# Reading the interface of a minibinder with a stress-response A/B barrel protein

The binder covered a target helix, the loop after it and the beginning of a strand. Along this surface, a glutamate and a proline gave way to valines and an arginine, then to a hydrophobic patch containing tryptophan and phenylalanine. The target was a bacterial stress-response A/B barrel domain-containing protein, and the binder was a helical miniprotein of 93 residues.

Target sequence: MIRHTVVFSLKHEPHSLETKRFLHDAKKILTGIKGVAHFEQLRQVSPKNDYQFGFSMEFADQAAYTRYNEHPDHVAFVRDRWVPEVEKFLEIDYVPLGFG

Starting binder: GLVDEMERRARAGDFRAALALAREIIREMSRVDDEEVRNKLQVARTIANAARGALRQVEAGDPSGAELFRELKEQLYDVKREIDEVIEEIRRQ

Modelled complex:
Amino acid sequence: MIRHTVVFSLKHEPHSLETKRFLHDAKKILTGIKGVAHFEQLRQVSPKNDYQFGFSMEFADQAAYTRYNEHPDHVAFVRDRWVPEVEKFLEIDYVPLGFG
Amino acid sequence: GLVDEMERRARAGDFRAALALAREIIREMSRVDDEEVRNKLQVARTIANAARGALRQVEAGDPSGAELFRELKEQLYDVKREIDEVIEEIRRQ
Repeated sequence: MIRHTVVFSLKHEPHSLETKRFLHDAKKILTGIKGVAHFEQLRQVSPKNDYQFGFSMEFADQAAYTRYNEHPDHVAFVRDRWVPEVEKFLEIDYVPLGFG
Repeated sequence: GLVDEMERRARAGDFRAALALAREIIREMSRVDDEEVRNKLQVARTIANAARGALRQVEAGDPSGAELFRELKEQLYDVKREIDEVIEEIRRQ
């Protein structure tokens, strides 16, 4: 299992209609891709950084994660929404540390 | 037909070469130790991964893949210009 996470800030104002639209559309598009599990949209609340939002999701294995990244809907989302609307982001992916 | 397939193969070959060059440039820029450069490089890597997906579509004969690749390539060049500007600003300091 791979847990894919990203923290990000949009070029839009945090409480704007554009931000609400982005988050709504991202959830719809990304959860429509086969292999995406436990998708969550999150608001970042720590005062220790400037990122505004987060996504979290899981993939069964590396092959499922690769198919997600290369899926036509994900590719179009990157071109149409991520690149134009995201100001900055940090991606952190996890695997479990062991048996547990 | 055959002519259409030959044109598709030639286009895919051009796209593969462009993607390989883009990834090499990203690798060289990754040696710069600067937070703003690192942030923009994450954008570049995301675009390059998406472009590989578009290339897979071209290779599978999907007519939309070529346009996706071209637009992603243009976005990658834009990000590269932004990174170049940041690096130049650092060197002027």

Every structure and outcome here reflects a computational prediction of the interface, not a laboratory measurement.

The binder's third helix ran across this surface from target Phe89 to Glu70 and Pro72, while side chains from its fourth helix gathered around target Arg79. Each design was made from the running best, initially the starting binder, and compared with it.

## Design 1

With arginine in place of binder Gly53, predicted binding weakened sharply. Gly53, in the third helix, had only grazed target Glu70 and Val75, and the mutant could not be placed reliably on the target. Glycine has no side chain, so the likely explanation was that the helix lay too close to leave room for arginine. The starting binder remained the running best.

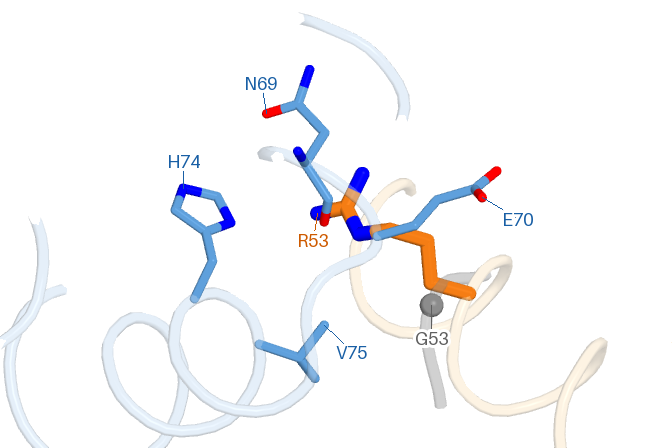
Arginine (orange) in place of binder Gly53 (gray), with target Asn69, Glu70, His74 and Val75 in blue. Each close-up shows one of several predicted models, with close polar atoms joined by dashes; the description keeps to bonds found in a majority of the models.

## Design 2

This design put methionine in place of binder Ile47, glutamate in place of Arg56 and alanine in place of Leu72. The predicted call: greatly reduced binding. Ile47 had rested on target Val83, Leu72 had lain against target Arg79, and Arg56 had formed a salt bridge with target Glu70.

No dependable arrangement of the complex emerged. Charge repulsion at target Glu70 and disturbed hydrophobic packing were both plausible causes, but they could not be separated. None of the mutations was kept.

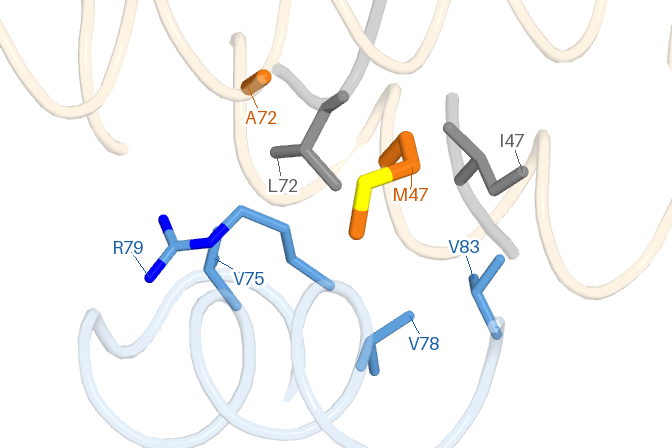
Methionine in place of binder Ile47 and alanine in place of Leu72, with target Val75, Val78, Arg79 and Val83.

## Design 3

In the presence of methionine in place of binder Gln57, modelled binding appeared enhanced. Both side chains reached from the third helix to target Pro72, but nonpolar methionine probably suited the proline's hydrocarbon ring better than an amide did. Binder Leu68 also gained contact with target Val75. This design became the running best.

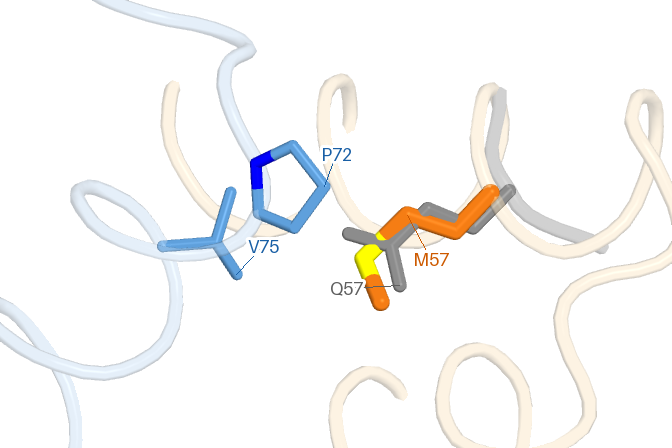
Methionine in place of binder Gln57, with target Pro72 and Val75.

## Design 4

The thing to know about aspartate in place of binder Glu71 was that it strengthened the predicted interaction. Glu71, in the fourth helix, had formed a salt bridge with target Arg79 but had also sat near the negatively charged target Asp80. Aspartate, shorter by one carbon, kept the bridge and the packing without that close approach, which probably eased repulsion. Asp71 was carried forward.

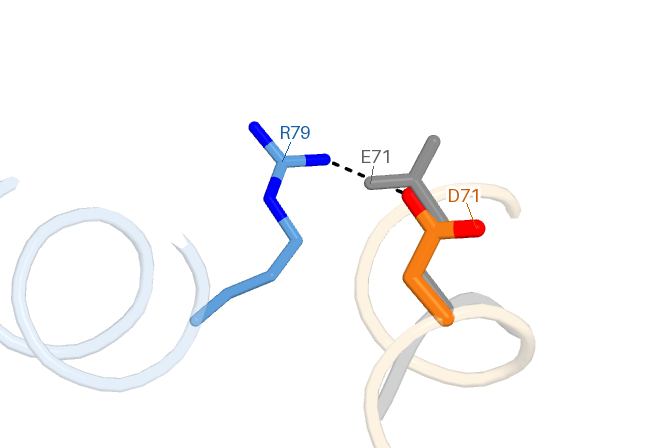
Aspartate in place of binder Glu71, with target Arg79.

## Design 5

With serine in place of binder Gly1, glutamate in place of Ala20 and glutamate in place of Asp71, computed binding weakened. Positions 1 and 20 had no lasting contact with the target before or after. Glu71 still lay against target Arg79, but the salt bridge was gone. Design 4 made this mutation the likeliest cause, although the others could have contributed. The running best was unchanged.

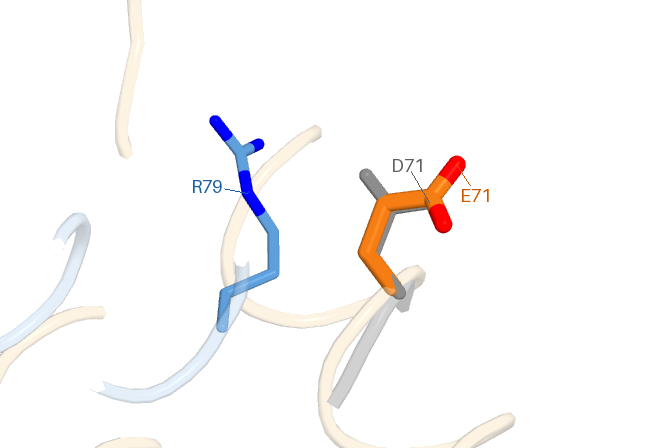
Glutamate in place of binder Asp71, with target Arg79.

## Design 6

Next came methionine in place of binder Val43. The predicted call: enhanced binding. From the third helix, valine had reached only target Phe89, whereas methionine also met Trp82, Val83 and Val86. Its long, flexible side chain apparently filled a hydrophobic patch that valine could not span. Binder Gln42 also picked up contact with target Leu90. Met43 joined the running best.

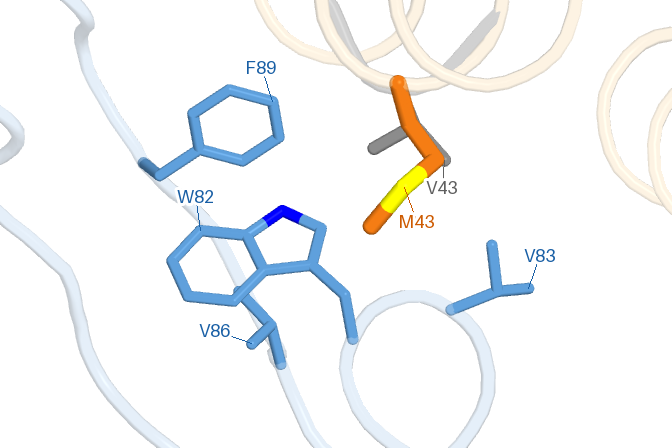
Methionine in place of binder Val43, with target Trp82, Val83, Val86 and Phe89.

## Design 7

In the presence of arginine in place of binder Glu7, alanine in place of Gln42 and arginine in place of Ser64, predicted binding appeared essentially unaffected. Gln42 had hydrogen-bonded to the backbone of target Phe89 and Glu91 and leaned on Phe89 and Leu90. Alanine retained only the packing against Phe89.

Binder Arg64 brushed target Pro72 and Asp73, and position 7 stayed out of the interface. Either the hydrogen bonds were worth little or the other mutations offset their loss. The design was not adopted.

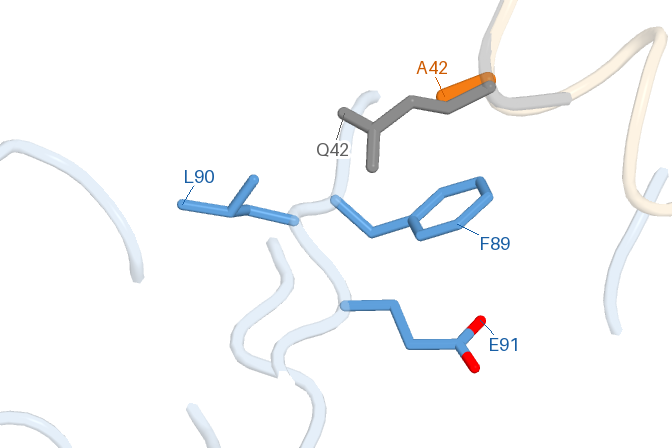
Alanine in place of binder Gln42, with target Phe89, Leu90 and Glu91.

## Design 8

The point about isoleucine in place of binder Ala50 was that it greatly weakened the modelled interaction. Either residue touched target Val75 and Val78, but with isoleucine, binder Thr46 lost its contact with target Val78, and binder Gln42 its contact with target Leu90. The bulky, branched side chain probably wedged the third helix away from the surface, despite being hydrophobic like its partners. Ala50 stayed.

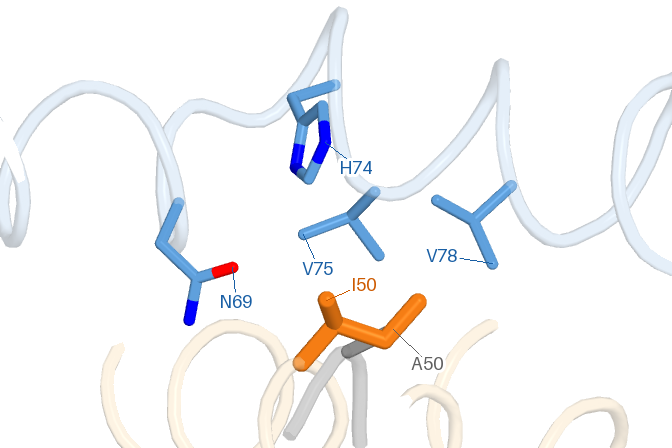
Isoleucine in place of binder Ala50, with target Asn69, His74, Val75 and Val78.

## Design 9

With isoleucine in place of binder Arg56 and serine in place of both Met57 and Gln75, predicted binding weakened. Ile56 touched target Glu70 but could not form a salt bridge, and Ser57 scarcely reached target Pro72. Gln75 had hydrogen-bonded to the backbone of target Arg79 and lain against Arg79 and Val83, whereas serine only skimmed Val83.

Binder Leu68 also lost contact with target Ala76. No single loss could be blamed, and the running best stood.

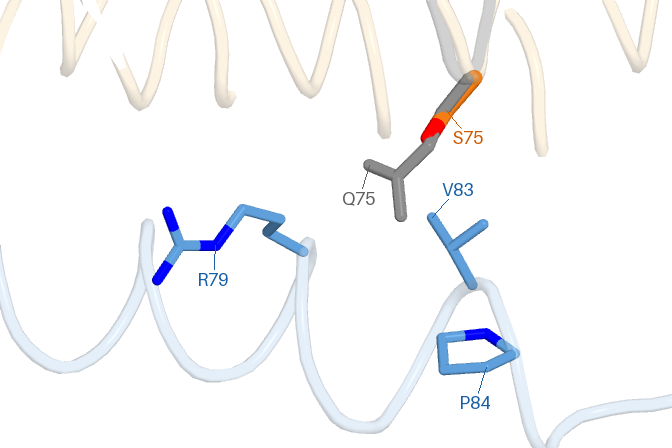
Serine in place of binder Gln75, with target Arg79, Val83 and Pro84.

## Design 10

This design carried serine in place of binder Gly1 and alanine in place of both Gln42 and Lys73. The prediction: enhanced binding. As in design 7, Ala42 stayed against target Phe89 but gave up the backbone hydrogen bonds and the contact with target Leu90. Positions 1 and 73 made no persistent contact in either form, so the contacts did not explain the gain. All three mutations entered the running best.

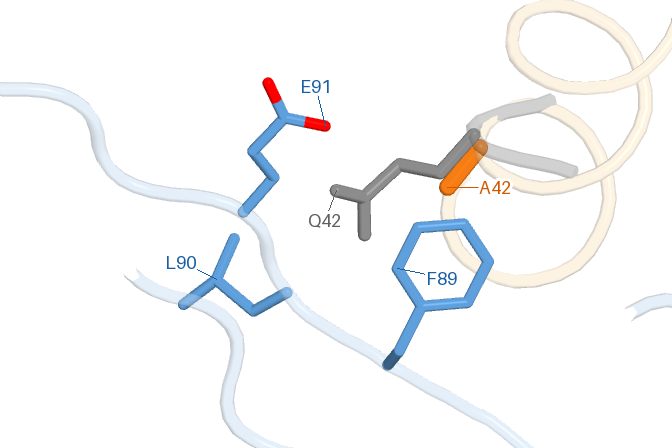
Alanine in place of binder Gln42, with target Phe89, Leu90 and Glu91.

## Design 11

In the presence of histidine in place of binder Arg56, glutamate in place of Asp71 and isoleucine in place of Leu72, computed binding appeared diminished. Histidine, usually uncharged, traded the salt bridge with target Glu70 for a hydrogen bond. Glu71 kept the bridge to target Arg79 and Ile72 kept the packing there, but binder Leu68 slipped off target Ala76.

The lost charge pair and the longer acid at position 71 may both have mattered. The mutations were dropped.

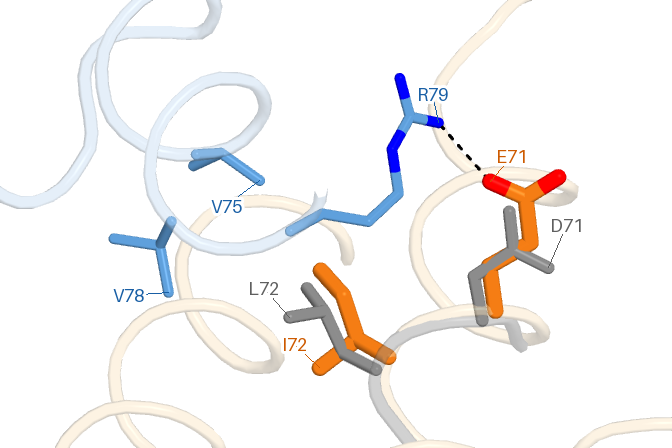
Isoleucine in place of binder Leu72 and glutamate in place of Asp71, with target Val75, Val78 and Arg79.

## Design 12

The thing to know about isoleucine in place of both binder Ala42 and Met43, with glutamate in place of Asp62, was that the combination weakened the predicted interaction. Both isoleucines touched target Phe89, as binder Thr46 now did, but position 43 no longer reached target Trp82, Val83 or Val86. Loop position 62 lost a faint contact with target Pro72.

Ile43 resembled the earlier valine, suggesting that side chains branched near the backbone lacked the reach, although this mutation was not tested alone. The running best was retained.

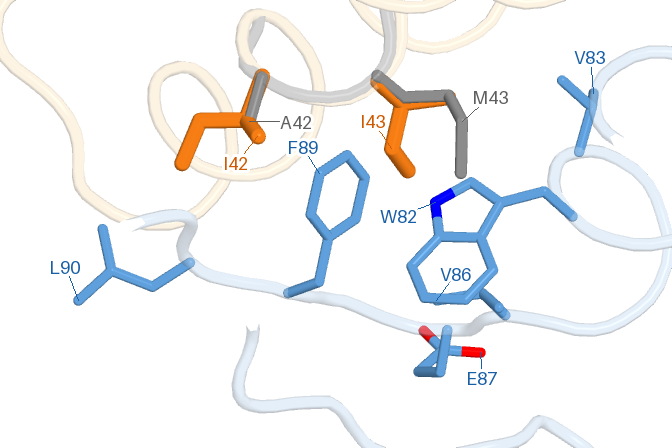
Isoleucine in place of binder Met43 and Ala42, with target Trp82, Val83, Val86, Glu87, Phe89 and Leu90.

## Design 13

With valine in place of binder Ile90, predicted binding held about steady. Neither residue at this fourth-helix position engaged the target consistently, which probably explained why removing a carbon mattered so little. Ile90 was kept.

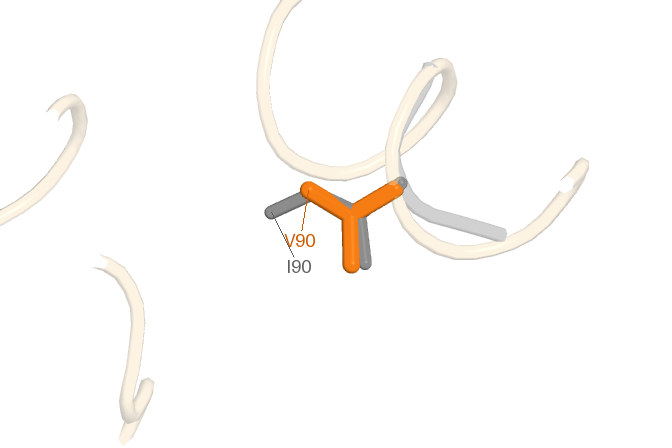
Valine in place of binder Ile90, with no target residue near enough to be drawn.

## Design 14

Next came lysine in place of binder Met43, glutamate in place of Ile47 and leucine in place of Ala54. The predicted call: greatly reduced binding. Met43 had covered the target's hydrophobic patch, Ile47 had sat on target Val83, and Ala54 had just reached target Val75.

The mutant gave no trustworthy bound structure. Burying charges against nonpolar residues is costly, and leucine may have crowded the surface, but both explanations remained inferences. Nothing was carried forward.

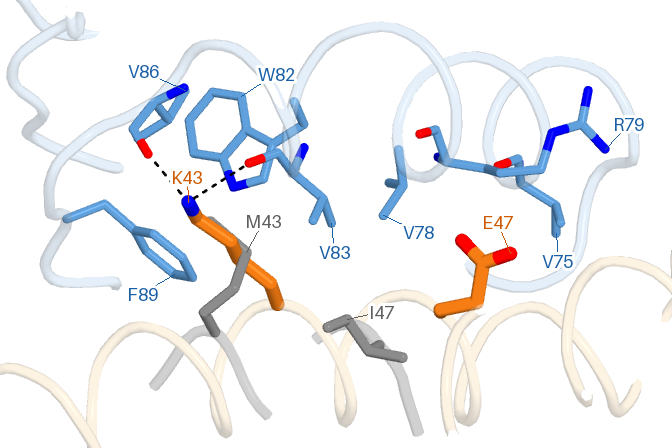
Lysine in place of binder Met43 and glutamate in place of Ile47, with target residues including Trp82, Val83, Val86 and Phe89.

## Design 15

In the presence of serine in place of binder Ala66, modelled binding appeared largely unaffected. This fourth-helix position had no regular contact with the target in either design, so the added hydroxyl presumably found no partner there. The running best kept Ala66.

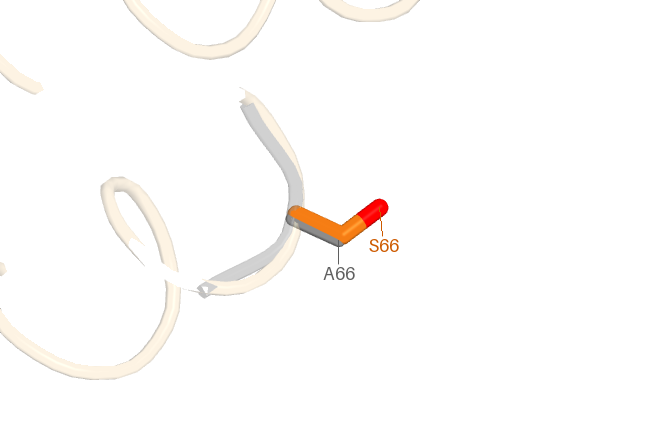
Serine in place of binder Ala66, with no target residue near enough to be drawn.

## Design 16

The point about phenylalanine in place of binder Asp71 was that it weakened the computed interaction. The ring lay against target Arg79, but the salt bridge disappeared. Aromatic rings can pair well with arginine, yet a short, negatively charged side chain seemed to suit this site better. Asp71 stayed.

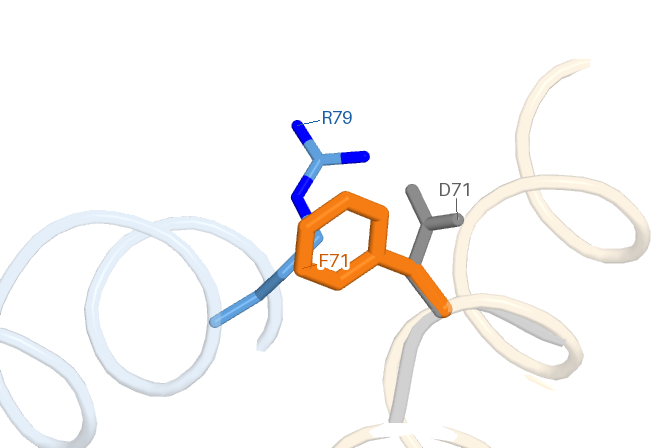
Phenylalanine in place of binder Asp71, with target Arg79.

## What the target wanted from a binder

Design 10 was the overall best, with a confidently modelled interface and predicted binding far better than that of the starting binder. It differed from the start by Ser1, Ala42, Met43, Met57, Asp71 and Ala73.

Final binder: SLVDEMERRARAGDFRAALALAREIIREMSRVDDEEVRNKLAMARTIANAARGALRMVEAGDPSGAELFRDLAEQLYDVKREIDEVIEEIRRQ

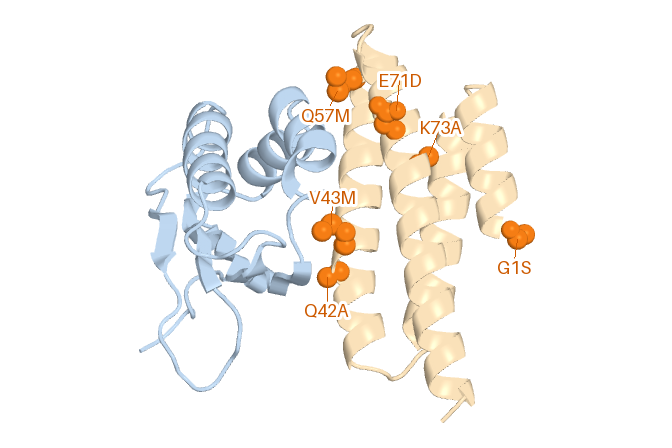
The whole final complex, with the target in pale blue, the binder in pale orange and the side chains that differ from the start as orange spheres.

On the binder's third helix, the predictions favored a long, flexible hydrophobic residue, Met43, against target Trp82, Val83, Val86 and Phe89, and another, Met57, against target Pro72. Between them, binder Thr46 and Ile47 covered target Val78 and Val83, while positions 50 and 53 did best when small. Alanine sufficed at binder position 42.

The favored design also matched the target's charges. Binder Arg52 and Arg56 paired with target Glu70, and the short acid Asp71 paired with target Arg79. Binder Leu68, Leu72 and Gln75 surrounded that arginine, with Gln75 hydrogen-bonding to its backbone.

The predictions argued most directly against bulk at binder positions 50 and 53 and against glutamate or phenylalanine at 71. With less certainty, because the mutations came in groups, they also disfavored charges at 43 and 47, loss of the positive charge at 56, and very short side chains at 57, 72 and 75.